The starting design is a 70-residue helical minibinder with no dependable predicted position on its target, a Knr4/Smi1-like domain-containing protein from Streptosporangiaceae. All structures and binding outcomes here are computed, and none has been measured.

Target sequence: MSPQYAWSERFPARHAETQSSAHQPVSPLGDLYPPATEAEVRELEERLDVELPPSYRQFLLVANGRGNADDCCLLRAKEVGWLRDVDPSIAKSWSEPKPVNSWSVPDELYFVYGLEQDSIRYRGEYVPDTLLIGYWDDGVALLNPCVRTAEGEWEAWYLAPWLPGAHRYRSFWDLAMDELRMQYSR

Starting design: FHIKAETAEELLDEAYEVLETGEISDEDLDAWVEAMEEKAKIIYKDLSPKEYQKGVKEVVDILNLIILSQ

Co-folded model of the target and the binder:
Amino acid sequence: MSPQYAWSERFPARHAETQSSAHQPVSPLGDLYPPATEAEVRELEERLDVELPPSYRQFLLVANGRGNADDCCLLRAKEVGWLRDVDPSIAKSWSEPKPVNSWSVPDELYFVYGLEQDSIRYRGEYVPDTLLIGYWDDGVALLNPCVRTAEGEWEAWYLAPWLPGAHRYRSFWDLAMDELRMQYSR
Amino acid sequence: FHIKAETAEELLDEAYEVLETGEISDEDLDAWVEAMEEKAKIIYKDLSPKEYQKGVKEVVDILNLIILSQ
Repeated sequence: MSPQYAWSERFPARHAETQSSAHQPVSPLGDLYPPATEAEVRELEERLDVELPPSYRQFLLVANGRGNADDCCLLRAKEVGWLRDVDPSIAKSWSEPKPVNSWSVPDELYFVYGLEQDSIRYRGEYVPDTLLIGYWDDGVALLNPCVRTAEGEWEAWYLAPWLPGAHRYRSFWDLAMDELRMQYSR
Repeated sequence: FHIKAETAEELLDEAYEVLETGEISDEDLDAWVEAMEEKAKIIYKDLSPKEYQKGVKEVVDILNLIILSQ
């Protein structure tokens, strides 16, 4: 039983109009690309040898990524890949041992989400096996298949050079909803 | 542990002093590191979110060097 996410309600179907006028995006949500086809999503899953988390999979079927807006973009399905393959220097840099905040982080510190999260904590050992799905500011948006919910969601991260750790979310949906909230509340 | 630093400069000075001297026991190290981290969060609490994270990162990077130098 896969959860259903209301992407179409959050991102109305204006991709074609936005795409044709993408030189000057007028929305803080940026230029949503036209939807991926089911075939394109299955090709991505086959290339990665995984079943994508439901929130991210459903997003791609609404919009195949997002063009740059406010220093944020989401990659098209053809560009998505494992961090170790697509950006190996980032994968190496953040997977190196950092015993204070990234190495052997105990479950009780790591599995705290939302406002009470200590964003200093991440697990560097997960980093190379994360899926790179976008660039946000001078950081990256990642999906972590090593931490999953019963519904099949993967943990989502925002990881940036100016953070001591990572902002971590239970799913891509939660990451996307927090990014929308922060955009409108700035 | 009681971290006496009240400013960012004092906190960084304390961290660098420990890095330079190595004068902390292995048994006390974890508790001291946690106290330094907690103090950094307090000292920087009123900065913008981005500047808060940058400040805490600077302290945490030094603490990592201290542990790795053991």

Each design makes one or more replacements in the current lead, the best binder so far, which is initially the starting design.

The first design combines K41R in helix 2 with N64L in helix 3, and the predicted outcome for engagement of the target is a loss. The binder is not reliably placed before or after, so contacts cannot explain the result, and neither replacement can be blamed alone. Both are dropped.

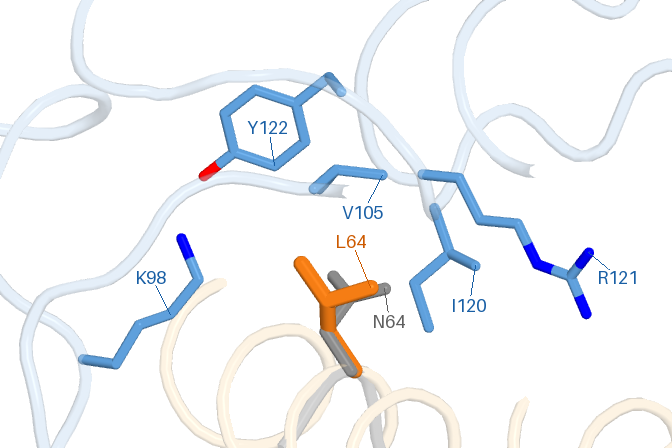
N64L near target Lys98, Ile120 and Arg121, with the old binder laid onto the new pose, the old side chain in gray, the new one in orange and target residues in blue. Here and below, any dashes link polar atoms that lie close in one sampled model; only those that persist from model to model count as bonds in the text.

When N64H is introduced alone, the modelled complex is weaker. An imidazole ring takes the place of a small amide, but the binder's position stays uncertain and offers no structural explanation. Binder Asn64 is kept.

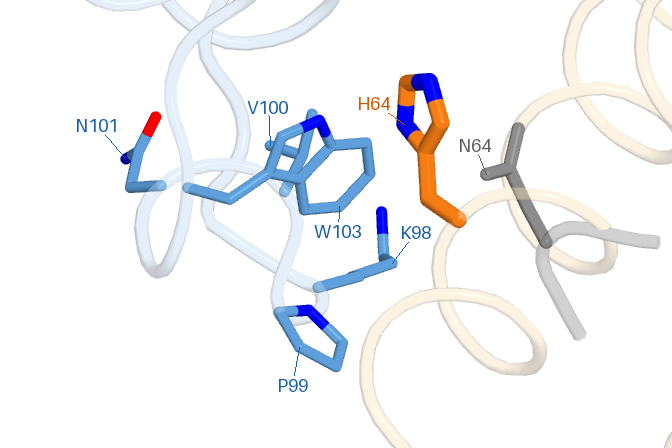
N64H with target Lys98, Pro99, Val100, Asn101 and Trp103.

E37I, in helix 2, greatly strengthens predicted binding. The binder now takes up a defined position, with its Ile37 at the edge of contact with target Val100, Ile120 and Arg121. Contact this light suggests that removing glutamate matters as much as adding isoleucine, since a carboxylate is costly to shield from water beside nonpolar side chains. This design becomes the current lead.

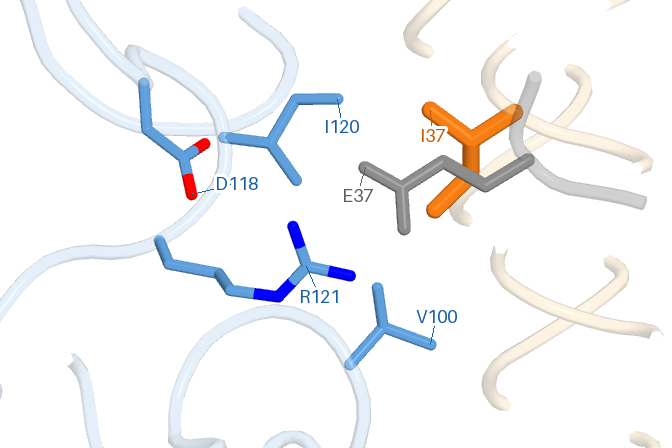
E37I with target Val100, Asp118, Ile120 and Arg121.

For K57V, in helix 3, the computed outcome is a large loss of engagement. In the current lead, binder Lys57 lies along the target loop of Pro161, Trp162, Leu163 and Pro164. With valine, the binder no longer settles in a clear position. A short, branched side chain probably cannot cover the surface that lysine's long hydrocarbon stem reaches, and valine is also less suited to a helix.

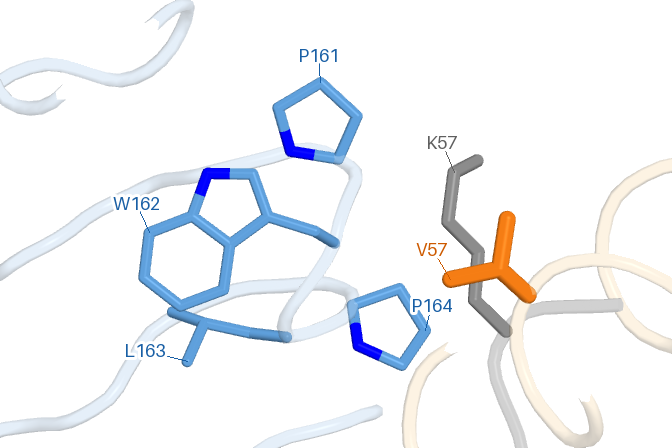
K57V with target Pro161, Trp162, Leu163 and Pro164.

When K57E is introduced instead, the predicted complex is far weaker. The defined fit against the target's Pro161 to Pro164 loop disappears again. Glutamate suits helices, so helix preference alone is unlikely to explain both results. The loop more plausibly needs lysine's reach, its positive tip or both, and binder Lys57 stays.

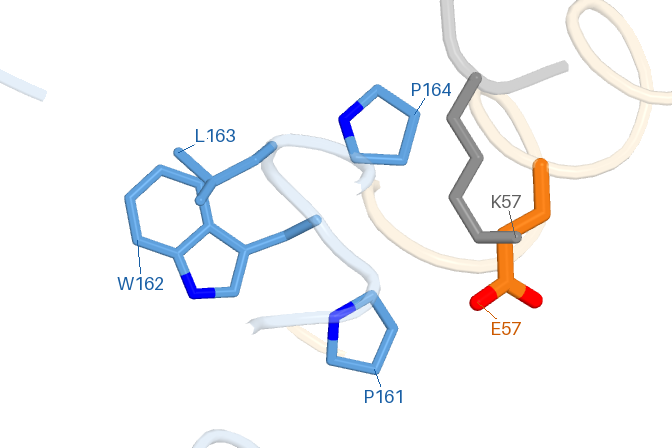
K57E with the target loop from Pro161 to Pro164.

I67A, near the end of helix 3, strengthens modelled binding. Binder Ala67 rests against target Pro99 as isoleucine does, but other contacts rearrange. Binder Val33 picks up target Val100, binder Val60 trades target Val100 and Ile120 for Asn101, and binder Glu34 leaves target Trp103. The smaller side chain may let the helices seat more comfortably against this part of the target. I67A is carried forward.

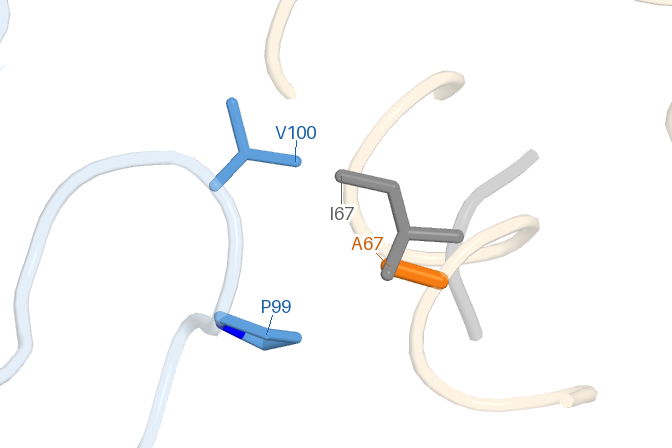
I67A with target Pro99 and Val100.

The expected outcome of K54I, also in helix 3, is essentially no change in engagement. Lysine and isoleucine both lean on target Trp162, which suggests that nonpolar contact with the ring is enough here and the charge is dispensable. The current lead keeps Lys54.

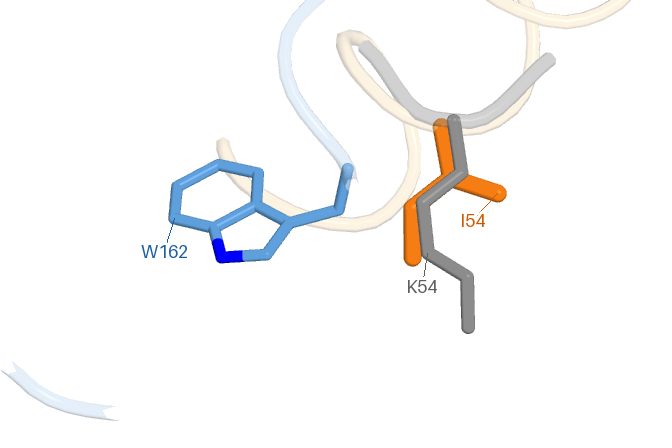
K54I with target Trp162.

With D30E in helix 2, the complex is predicted to be much tighter. Binder Asp30 has no persistent contact with the target, whereas Glu30 lies against target Trp103. Binder Leu29 and Val33 join it on that residue and binder Ile37 closes onto target Ile120, while binder Val60 loses target Asn101. The charge is unchanged, so the likely causes are the extra methylene's reach and glutamate's greater preference for a helix. This design becomes the current lead.

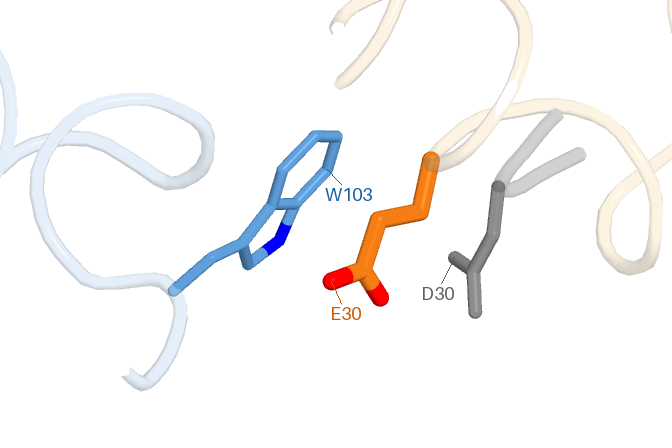
D30E with target Trp103.

L29I, next door in helix 2, leaves computed binding about the same. Binder Leu29 sits against target Trp103, while isoleucine only grazes it. A close fit at this particular position seems to matter little, and the leucine is retained.

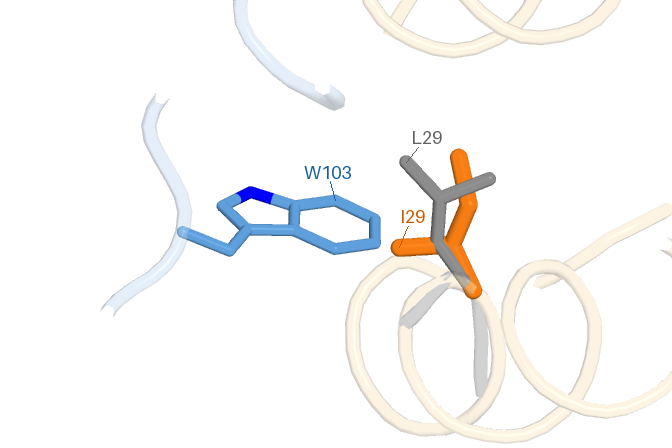
L29I with target Trp103.

The next design pairs E34Q in helix 2 with Q53A in helix 3, and the predicted outcome is improved engagement. Binder Glu34 forms a salt bridge with target Arg121, whereas Gln34 only brushes that arginine and target Trp103. Binder Gln53 contacts target Leu163 and Pro164, whereas Ala53 meets target Trp162. A methyl group against the ring may be useful, and an exposed salt bridge is often worth little, but the two effects cannot be separated. Both replacements enter the current lead.

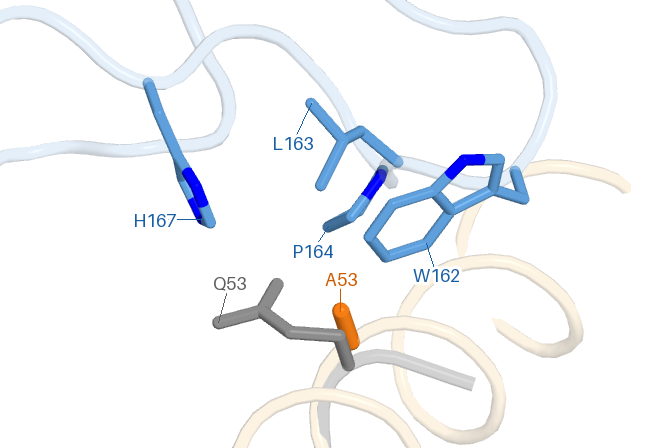
Q53A with target Trp162, Leu163, Pro164 and His167.

When N64I and A67I are introduced together, the modelled complex is far weaker. In the current lead, binder Asn64 fits against target Lys98 and Val100 and forms hydrogen bonds to the Val100 backbone and to target Asn101, while binder Ala67 meets target Pro99. The new design has no reliable placement. An isoleucine side chain cannot make those hydrogen bonds, and restoring Ile67 undoes an earlier gain. Because earlier designs dock with Ile67, losing Asn64 probably contributes, though this pair does not isolate it. Neither replacement is kept.

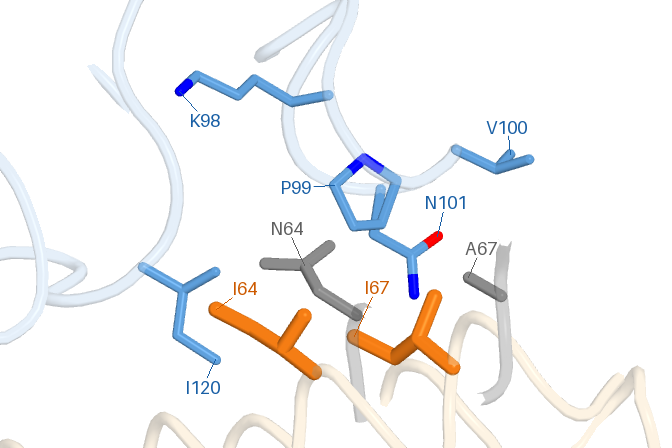
N64I and A67I with target Lys98, Pro99, Val100 and Asn101.

A53K greatly weakens predicted binding. Binder Lys53 keeps alanine's contact with target Trp162 and adds a salt bridge to target Asp137, but the whole binder shifts. Its Ile37 moves from target Ile120 to Pro164, its Lys41 forms a hydrogen bond to the backbone of target Leu163, and its Tyr52 reaches target Trp162. Meanwhile binder Leu29 and Val33 come away from target Trp103. The new charge pair may draw the binder into a position whose gains do not repay the lost helix 2 contacts. The current lead keeps Ala53.

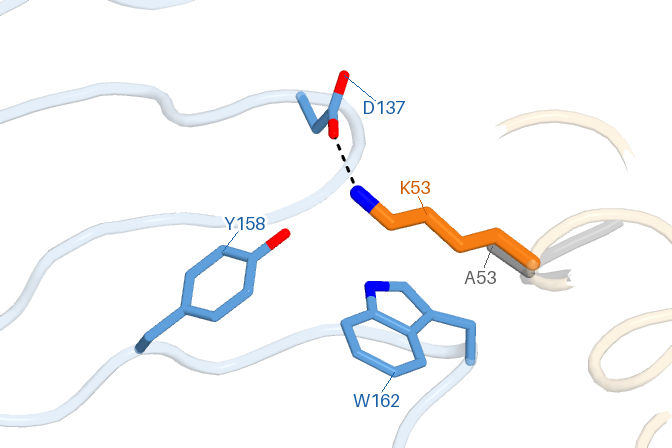
A53K with target Asp137, Tyr158 and Trp162, the old binder laid onto the new pose.

For A53E, the computed outcome is no real change in engagement. Binder Glu53 still touches target Trp162 and extends to target Leu163, Pro164 and His167, with a hydrogen bond to the histidine. The cost of partly burying a carboxylate may cancel these additions. A long side chain evidently fits, so lysine's difficulty is more likely its positive charge than size alone. Alanine stays.

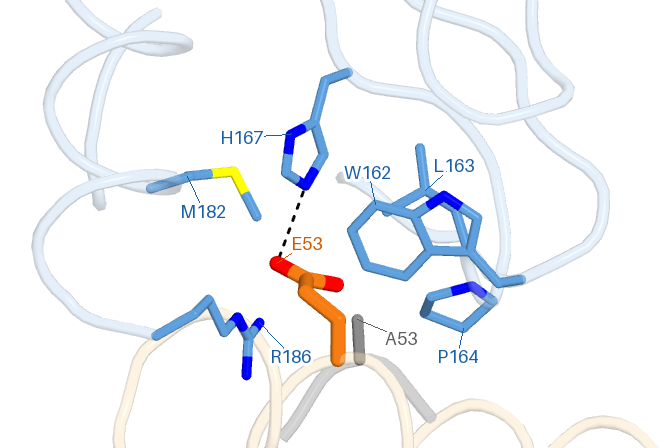
A53E with target Trp162, Leu163, Pro164 and His167.

When S48A is introduced in the loop before helix 3, the predicted complex is about as tight as before. Neither serine nor alanine makes lasting contact with the target, which fits the neutral result. The replacement is not adopted.

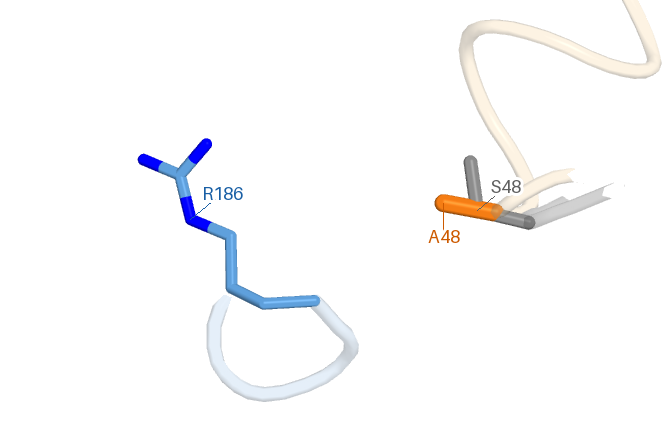
S48A with target Arg186.

K50Y, early in helix 3, leaves expected binding essentially unchanged. Binder Lys50 pairs with the charge of target Asp137 and lies against target Trp162, and tyrosine keeps only the tryptophan contact. Either the salt bridge contributes little or the aromatic ring makes up for it. The current lead keeps Lys50.

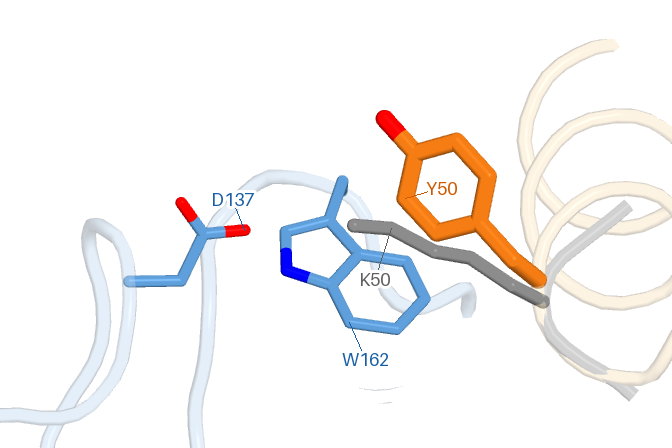
K50Y with target Asp137 and Trp162.

The modelled outcome of V60R, in the middle of helix 3, is a large loss of engagement. Binder Val60 nestles against target Ile120, and with arginine the binder has no well-defined position. A long, charged side chain is probably too bulky and too polar for this spot, so valine is retained.

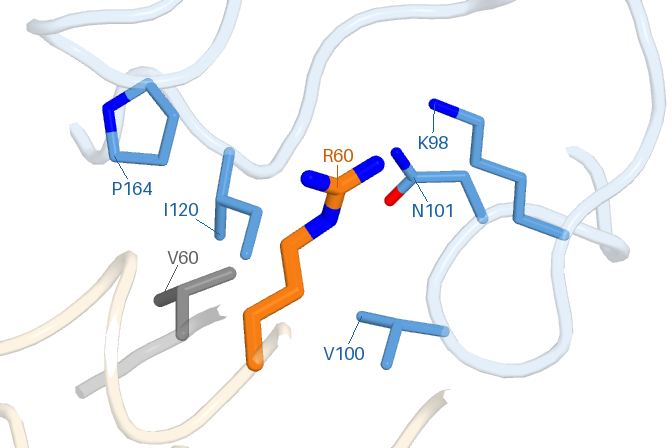
V60R with target Lys98, Val100, Asn101, Ile120 and Pro164.

With L12H in helix 1, the computed strength of the complex is about the same. Neither side chain holds a contact with the target. A salt bridge appears elsewhere, between binder Glu30 and target Arg121, without evident benefit, and the replacement is left out.

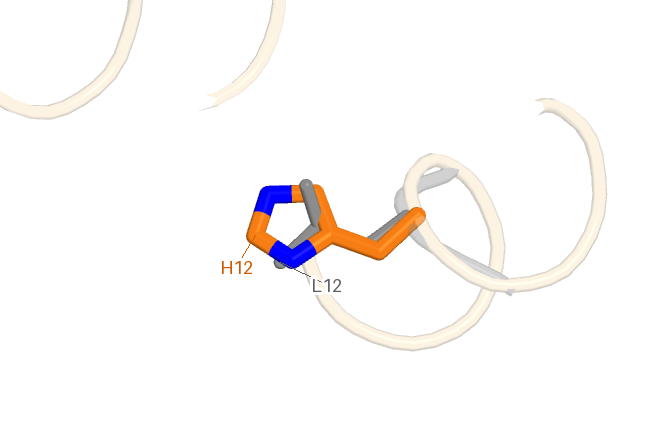
L12H, with no target residue close enough to be drawn.

The best design overall is the lead established by E34Q and Q53A, which also carries E37I, I67A and D30E. Its predicted binding is far better than that of the starting design, and its interface is modelled with confidence.

Final design: FHIKAETAEELLDEAYEVLETGEISDEDLEAWVQAMIEKAKIIYKDLSPKEYAKGVKEVVDILNLIALSQ

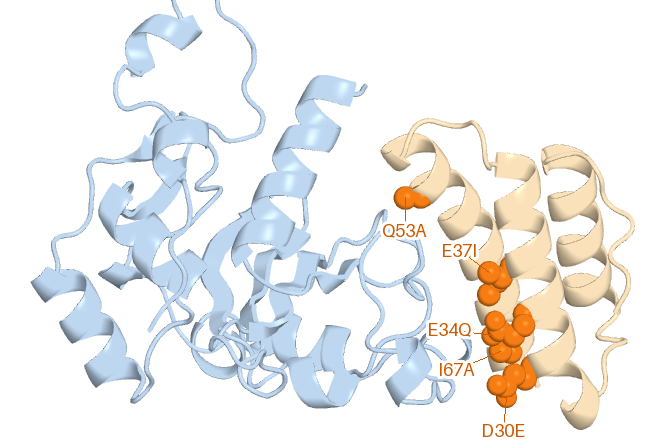
The whole final complex, with the target in pale blue, the binder in pale orange and the side chains that differ from the start as orange spheres.

The predictions favor a binder that covers target Val100, Trp103 and Ile120 with helix 2, while helix 3 spans from the target's Pro161 to Pro164 loop to its Lys98 to Asn101 stretch. On binder helix 2, that means a nonpolar Ile37 toward target Ile120, and Glu30 with Val33 and an aliphatic residue at 29 around target Trp103. On helix 3, it means a long, positive Lys57, which lies along the loop and forms a hydrogen bond to the backbone of target Pro161, a compact nonpolar Val60, and Asn64 for its hydrogen bonds. A small Ala67 is preferred against target Pro99. Binder Val56 and Leu68 add nonpolar contacts with target Pro164 and Pro99 respectively, though they, like Val33, are untested by replacement.

Binder Gln34 and Ala53 are favored as a pair, with glutamate also tolerated at 53, and positions 50 and 54 accept the uncharged replacements tried against target Trp162. The predictions disfavor glutamate at binder position 37, aspartate at 30, valine or glutamate at 57, arginine at 60, isoleucine at 67 and every design tried that replaces Asn64. They also disfavor lysine at 53, where a new salt bridge comes with helix 2 losing contacts on target Trp103 and Ile120.